Engineer: The target is D-erythrulose 4-phosphate isomerase, or possibly one domain of it: MEASKVRIAVGSDFIGWELKATLTELLKAHPQVTALEDLGVASREDKSDYPDIGFALARFIAQGKADRGLLICGTGIGMAISANKVPGIRAATTHDPYSLERAILSNNCQIICMGARVVTAELAKSLIAPWLEYTFDPAGASSSKVDKINALEREGL

The starting design is a 63-residue minibinder: QFNRAAHAEWKREIMAELRERHRERQERGEYSDIPADDLEDDNLDPGEVEIYNESFRRFARSQ

Where do they meet?

Analyst: The site is mostly helical. The target offers nonpolar surface at Pro97, Tyr98, Leu127, Ala129 and Pro130, with Asp96, Glu101, Arg102, Glu133 and Tyr134 nearby. The binder meets it with its N-terminus, both helices and the loop between them. All structures and binding changes here are computed, and none is confirmed by measurement.

Engineer: The binder's Phe2, in the N-terminal loop, rests against the target's Ala129, Pro130 and Glu133. Real talk, is Phe2Thr bad news for predicted binding?

Analyst: Yes, predicted binding suffers. Thr2 holds no steady target contact, although the binder's Arg4 picks up the target's Ala3 and its Phe56 picks up Ser126. Threonine is probably too short to cover the patch as the ring does.

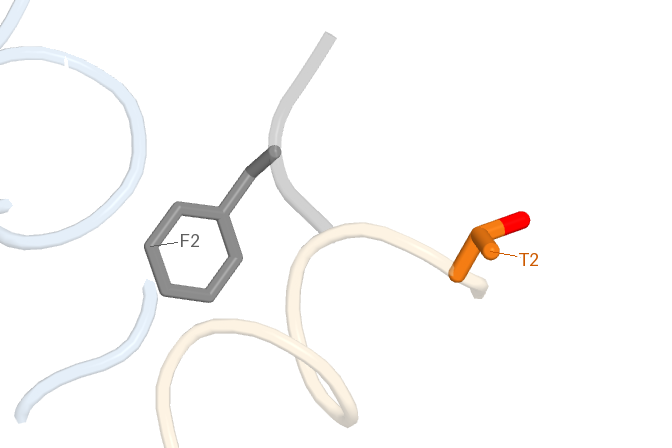
Phe2Thr, with the old binder laid onto the new pose, the old side chain gray and the new one orange; target residues, blue in close-ups, are too distant to be drawn here. Here and below, any dashes link polar atoms that lie close in one sampled model; a bond that most other predictions lack is treated as absent in the text.

Engineer: Phe56, in the binder's second helix, lies against the target's Pro97, Leu127 and Pro130. Before I put Phe56Gln on the order sheet, is it expected to hurt binding?

Analyst: Yes, the prediction is weaker than for the starting design. Gln56 keeps only Pro97. A polar amide is likely a poor substitute for a ring spanning three nonpolar side chains.

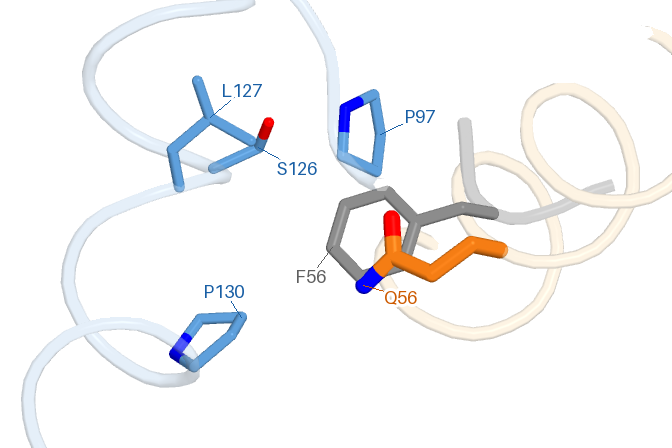
Phe56Gln beside the target's Pro97, Ser126, Leu127 and Pro130.

Engineer: Further along that helix, Ala60 only grazes the target's Ser126. Is modelled binding lower or higher after Ala60Phe?

Analyst: Neither; it is modelled as essentially the same. Phe60 settles against Ser126, but the binder's Phe56 loses Leu127, so one contact may simply be traded for another. Ala60 stays.

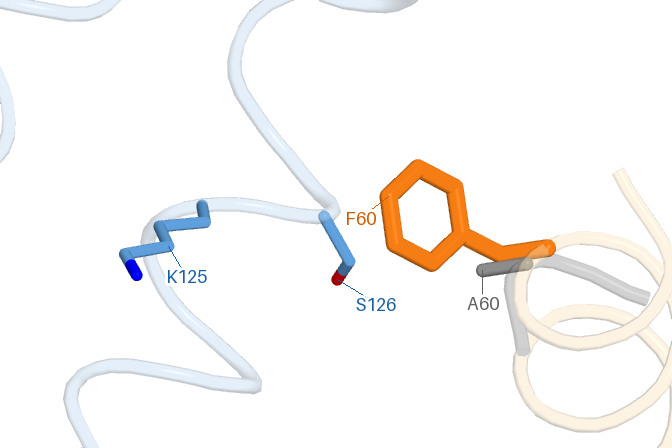
Ala60Phe beside the target's Lys125 and Ser126.

Engineer: Asp41, in the binder's connecting loop, forms a salt bridge with the target's Arg102 and a backbone hydrogen bond to Tyr98, and sits near Glu101. My colleague expects Asp41Phe to bind more poorly. Do the predictions agree?

Analyst: No, it is predicted to bind more strongly and becomes the best design so far. Phe41 keeps the backbone bond, while the salt bridge and the like-charge pairing with Glu101 both disappear. The binder's Tyr52 gains Pro97 and its Phe56 gains Ser126. Relief of repulsion and a closer fit elsewhere may explain the gain, since the ring itself adds no steady contact.

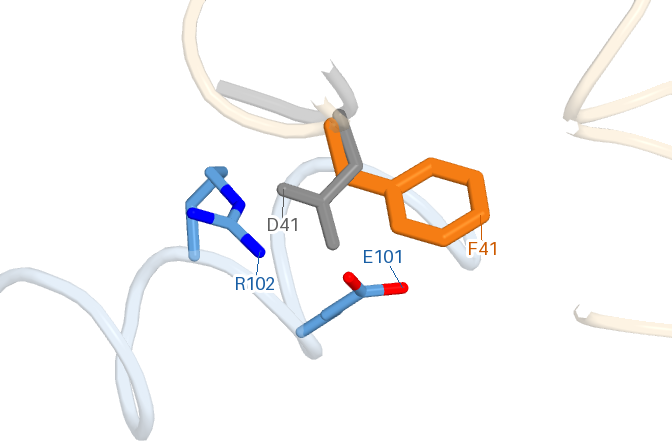
Asp41Phe beside the target's Glu101 and Arg102.

Engineer: So Phe41 carries forward. Lys11, in the binder's first helix, forms a salt bridge with the target's Glu101. Does Lys11Arg show enhanced predicted affinity over the best design so far?

Analyst: No, predicted affinity is comparable, and Lys11 stays. Arg11 preserves the bridge but brings its charge close to the target's Arg102. Either basic residue seems able to serve Glu101, and that repulsion may cancel any advantage of arginine.

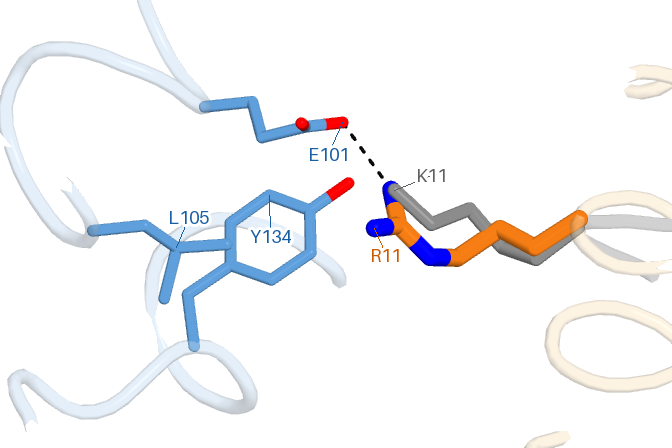
Lys11Arg beside the target's Glu101, Leu105 and Tyr134.

Engineer: Back to the binder's Phe2, against Ala129, Pro130 and Glu133. Is Phe2Tyr bad news in the model?

Analyst: No, it's neutral news for modelled binding. Tyr2 keeps those contacts and adds a hydrogen bond to the target's Glu133. The ring appears to do the work, while an exposed hydrogen bond competes with water and may add little. Phe2 stays.

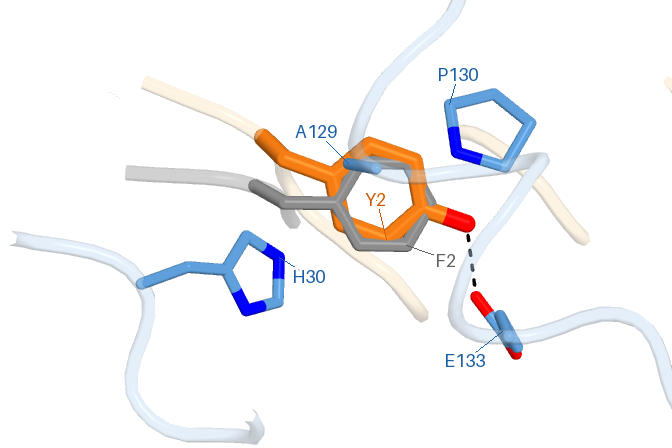
Phe2Tyr beside the target's His30, Ala129, Pro130 and Glu133.

Engineer: His7, in the binder's first helix, leans on the target's Tyr134. Before I order His7Phe, is it predicted to hurt binding?

Analyst: No, it is predicted to help, and this variant becomes the best design so far. Phe7 keeps Tyr134 and also reaches Pro130 and Glu133. A larger, nonpolar ring probably suits a surface made of proline, tyrosine and the carbon stretch of glutamate.

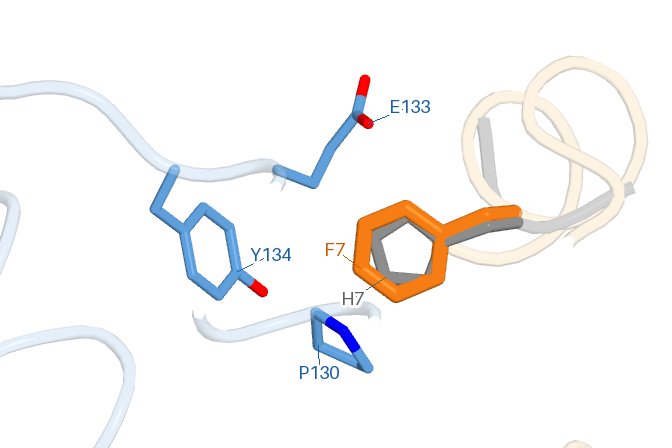
His7Phe beside the target's Pro130, Glu133 and Tyr134.

Engineer: That puts Phe7 alongside Phe41. In the same helix, Arg4 touches the target's Ala3 and Glu133 and forms a salt bridge with the latter. Is computed binding lower or higher after Arg4Phe?

Analyst: The computed binding is lower. Phe4 still touches Glu133, but the bridge and the Ala3 contact are gone, and the binder's Phe2 and Phe7 both lose Glu133. Arginine may hold that glutamate where the neighboring rings can reach it.

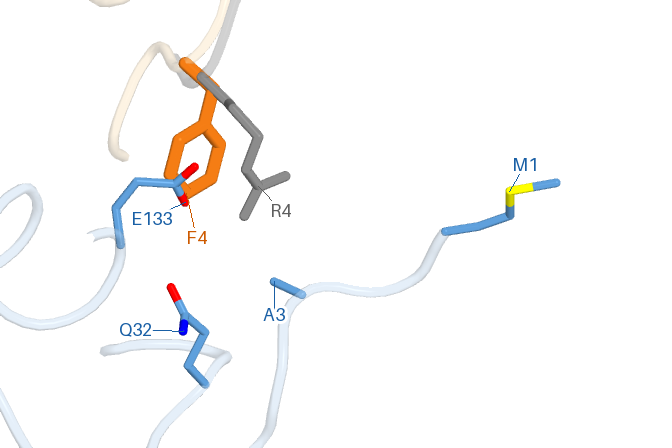
Arg4Phe beside the target's Met1, Ala3, Gln32 and Glu133.

Engineer: In the best design so far, Phe2 contacts the target's Ala129 and Glu133. My colleague thinks Phe2Ser will be predicted to bind more poorly. What is your opinion?

Analyst: The prediction sides with your colleague. Ser2 has no lasting target contact, and the binder's Phe7 loses Glu133. As with threonine, a small polar side chain apparently cannot stand in for the ring.

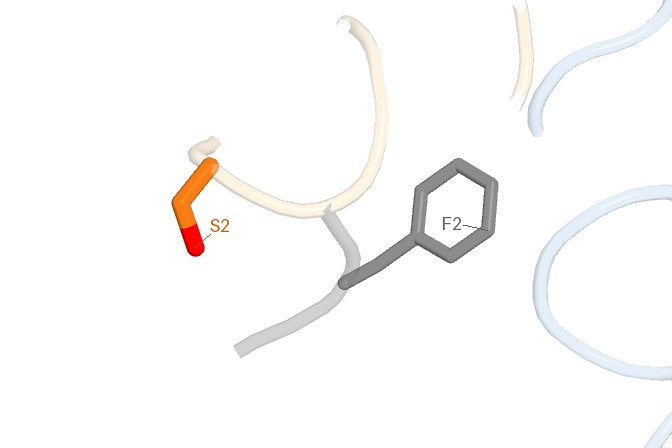
Phe2Ser, with the old binder laid onto the new pose and no target residue close enough to draw.

Engineer: Val49, in the binder's second helix, sits against the target's Tyr98. Does Val49Ile enhance predicted affinity?

Analyst: No, predicted affinity is comparable, so Val49 stays. Ile49 also meets Tyr98. Both side chains branch at the beta carbon, so they may present a similar face to the ring, with the extra carbon adding little.

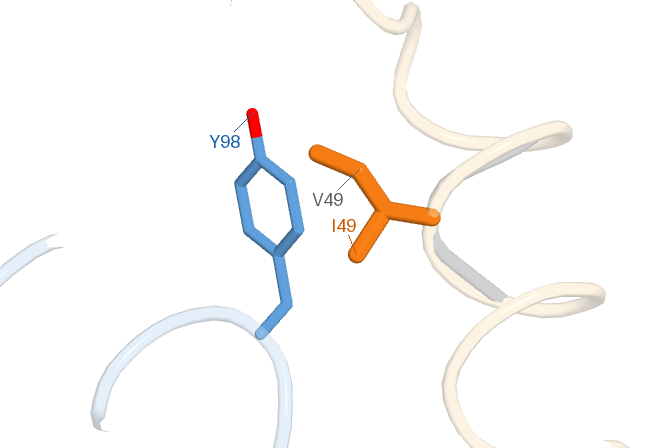
Val49Ile beside the target's Tyr98.

Engineer: Asp42, in the binder's loop, rests against the target's Arg102. Is Asp42Gly bad news for expected binding?

Analyst: No, it is expected to be neutral. Gly42 only brushes Tyr98 and Arg102. Losing the whole side chain at no evident cost suggests that it contributes little. The mutation is not kept.

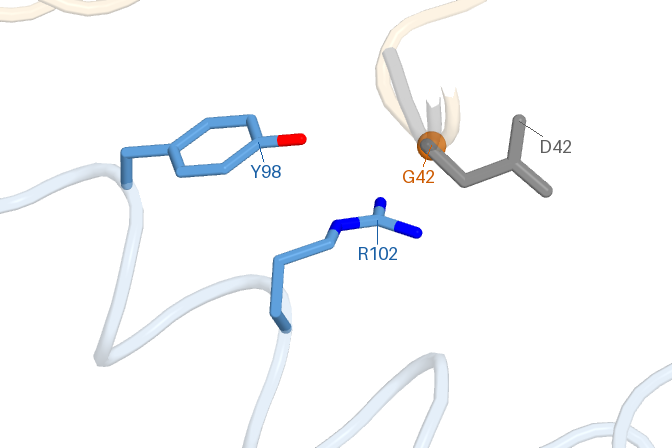
Asp42Gly beside the target's Tyr98 and Arg102.

Engineer: Take the same Asp42 against Arg102. If Asp42Glu goes on the order sheet, should I expect it to hurt binding?

Analyst: No, the prediction is essentially neutral, and Asp42 stays. Glu42 keeps the contact and adds a salt bridge with the target's Arg102. A charge pair on a flexible loop may barely repay the water and mobility it gives up, which fits the tolerance of glycine too.

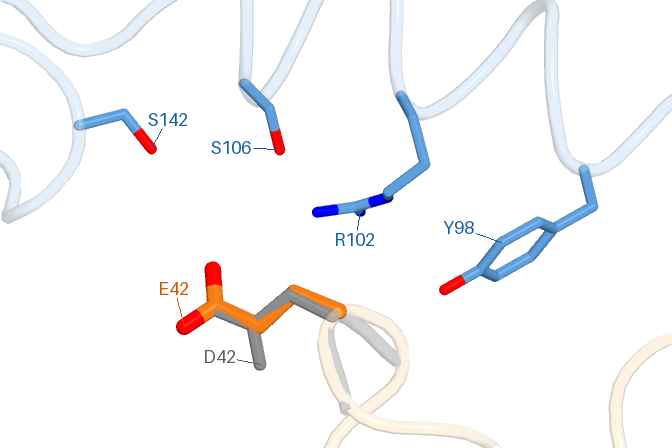
Asp42Glu beside the target's Tyr98, Arg102, Ser106 and Ser142.

Engineer: Leu44, also in that loop, lies against the target's Tyr98. Is predicted binding lower or higher after Leu44Arg?

Analyst: Predicted binding is far lower. Arg44 finds no steady target contact. The binder's Phe41 loses its backbone hydrogen bond to Tyr98 and leans on that residue instead, while its Leu39 meets Arg102. Leucine probably anchors the loop on the tyrosine, and a long, charged replacement lets the loop shift.

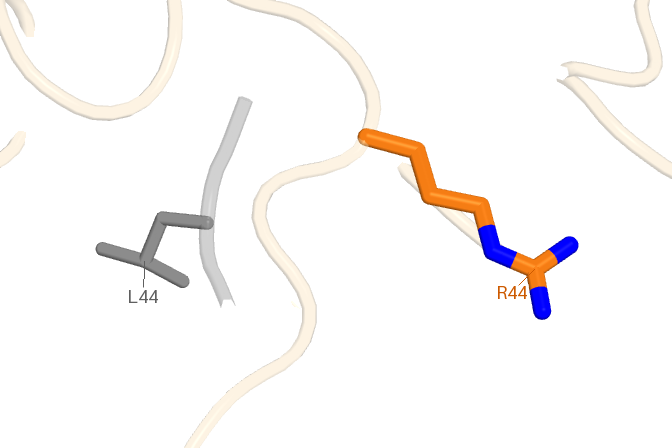
Leu44Arg, with the old binder laid onto the new pose and no target residue close enough to draw.

Engineer: Return to the binder's Val49, against Tyr98. My colleague expects Val49Leu to bind more poorly than the best design so far. Is that the prediction?

Analyst: Yes, it is predicted to bind far more poorly. Leu49 still touches the target's Tyr98, so the contacts do not explain the drop. Since valine and isoleucine fare alike, shape is a possible cause: leucine branches one carbon further out and may fit this spot badly.

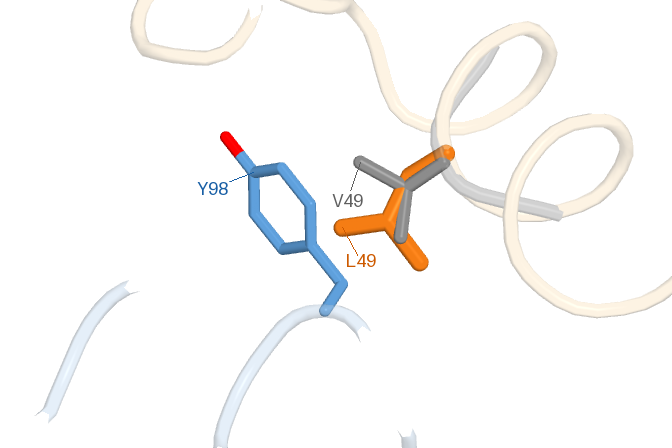
Val49Leu beside the target's Tyr98.

Engineer: Consider the binder's Phe2 again, touching Ala129 and Glu133. Does Phe2Gln show enhanced modelled affinity?

Analyst: No, modelled affinity is diminished. Gln2 makes no steady contact, and the binder's Arg4 and Phe7 no longer sit snugly against the target's Glu133. Glutamine is longer than serine or threonine yet also falls short, which points to a need for a broad ring rather than length alone.

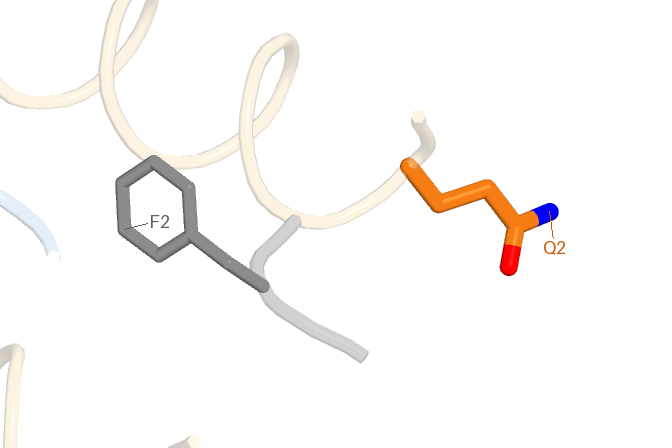
Phe2Gln, with the old binder laid onto the new pose and no target residue close enough to draw.

Engineer: The binder's Phe7 covers the target's Pro130, Glu133 and Tyr134. Real talk, is Phe7Tyr bad news in the predictions?

Analyst: Yes, predicted binding suffers. Tyr7 keeps Pro130 and hydrogen-bonds to Tyr134, but loses the close fit with Tyr134 and Glu133. Accommodating the hydroxyl may displace the ring. Histidine also trails phenylalanine here, so this spot seems to prefer a fully nonpolar ring.

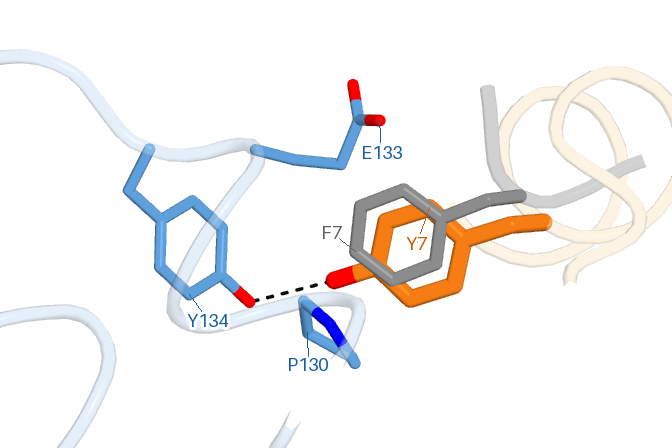
Phe7Tyr beside the target's Pro130, Glu133 and Tyr134.

Engineer: The binder's Arg4 touches the target's Ala3 and has its salt bridge with Glu133. Before I order Arg4Val, is it expected to hurt binding?

Analyst: Yes, expected binding is weaker. Val4 touches Glu133 but cannot pair with its charge or reach Ala3, and the binder's Phe7 loses Glu133. Both a large and a small nonpolar replacement fall behind, suggesting that arginine's charge and reach matter.

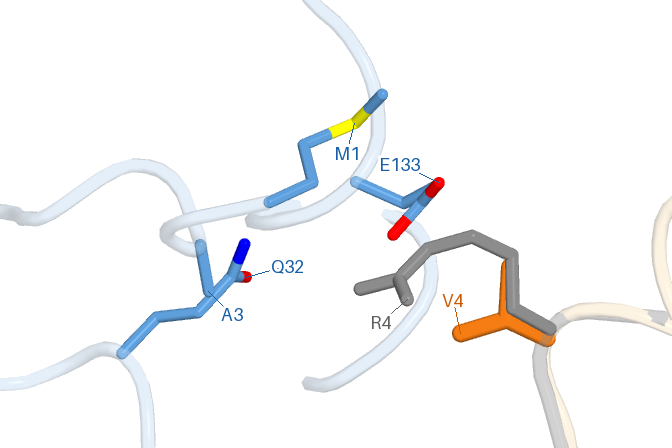
Arg4Val beside the target's Met1, Ala3, Gln32 and Glu133.

Engineer: Which design comes out best overall?

Analyst: The one carrying Asp41Phe and His7Phe. It is predicted to bind far better than the start, and its interface is modelled with confidence.

Its sequence is: QFNRAAFAEWKREIMAELRERHRERQERGEYSDIPADDLEFDNLDPGEVEIYNESFRRFARSQ

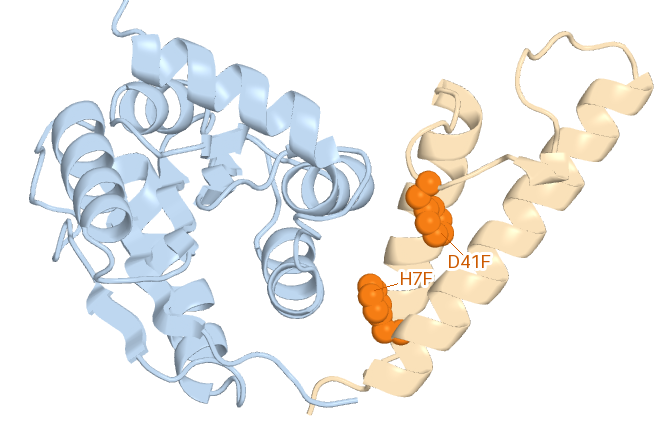
The whole final complex, with the target pale blue, the binder pale orange and the side chains that differ from the start as orange spheres.

Engineer: What does this target want from a binder?

Analyst: The predictions favor nonpolar cover on two patches. Around the target's Ala129, Pro130, Glu133 and Tyr134, that means phenylalanine or tyrosine at binder position 2 and phenylalanine at 7, supported by Arg4 pairing with Glu133. Around the target's Pro97, Tyr98 and Leu127, it means Phe56, Leu44 and a beta-branched valine or isoleucine at 49.

Near the target's Glu101, they favor phenylalanine over aspartate at binder position 41 and accept lysine or arginine at 11. The binder's Tyr52 hydrogen-bonds to Glu101, and its Asn53 to Asp96 and the Tyr98 backbone, though no variant tests either. Positions 42 and 60 tolerate the changes tried, and added hydrogen bonds or salt bridges bring no predicted gain by themselves.

The predictions argue against polar, nonaromatic side chains at binder positions 2 and 56, tyrosine at 7, nonpolar replacements at 4 and, most strongly, arginine at 44 or leucine at 49, both beside the target's Tyr98.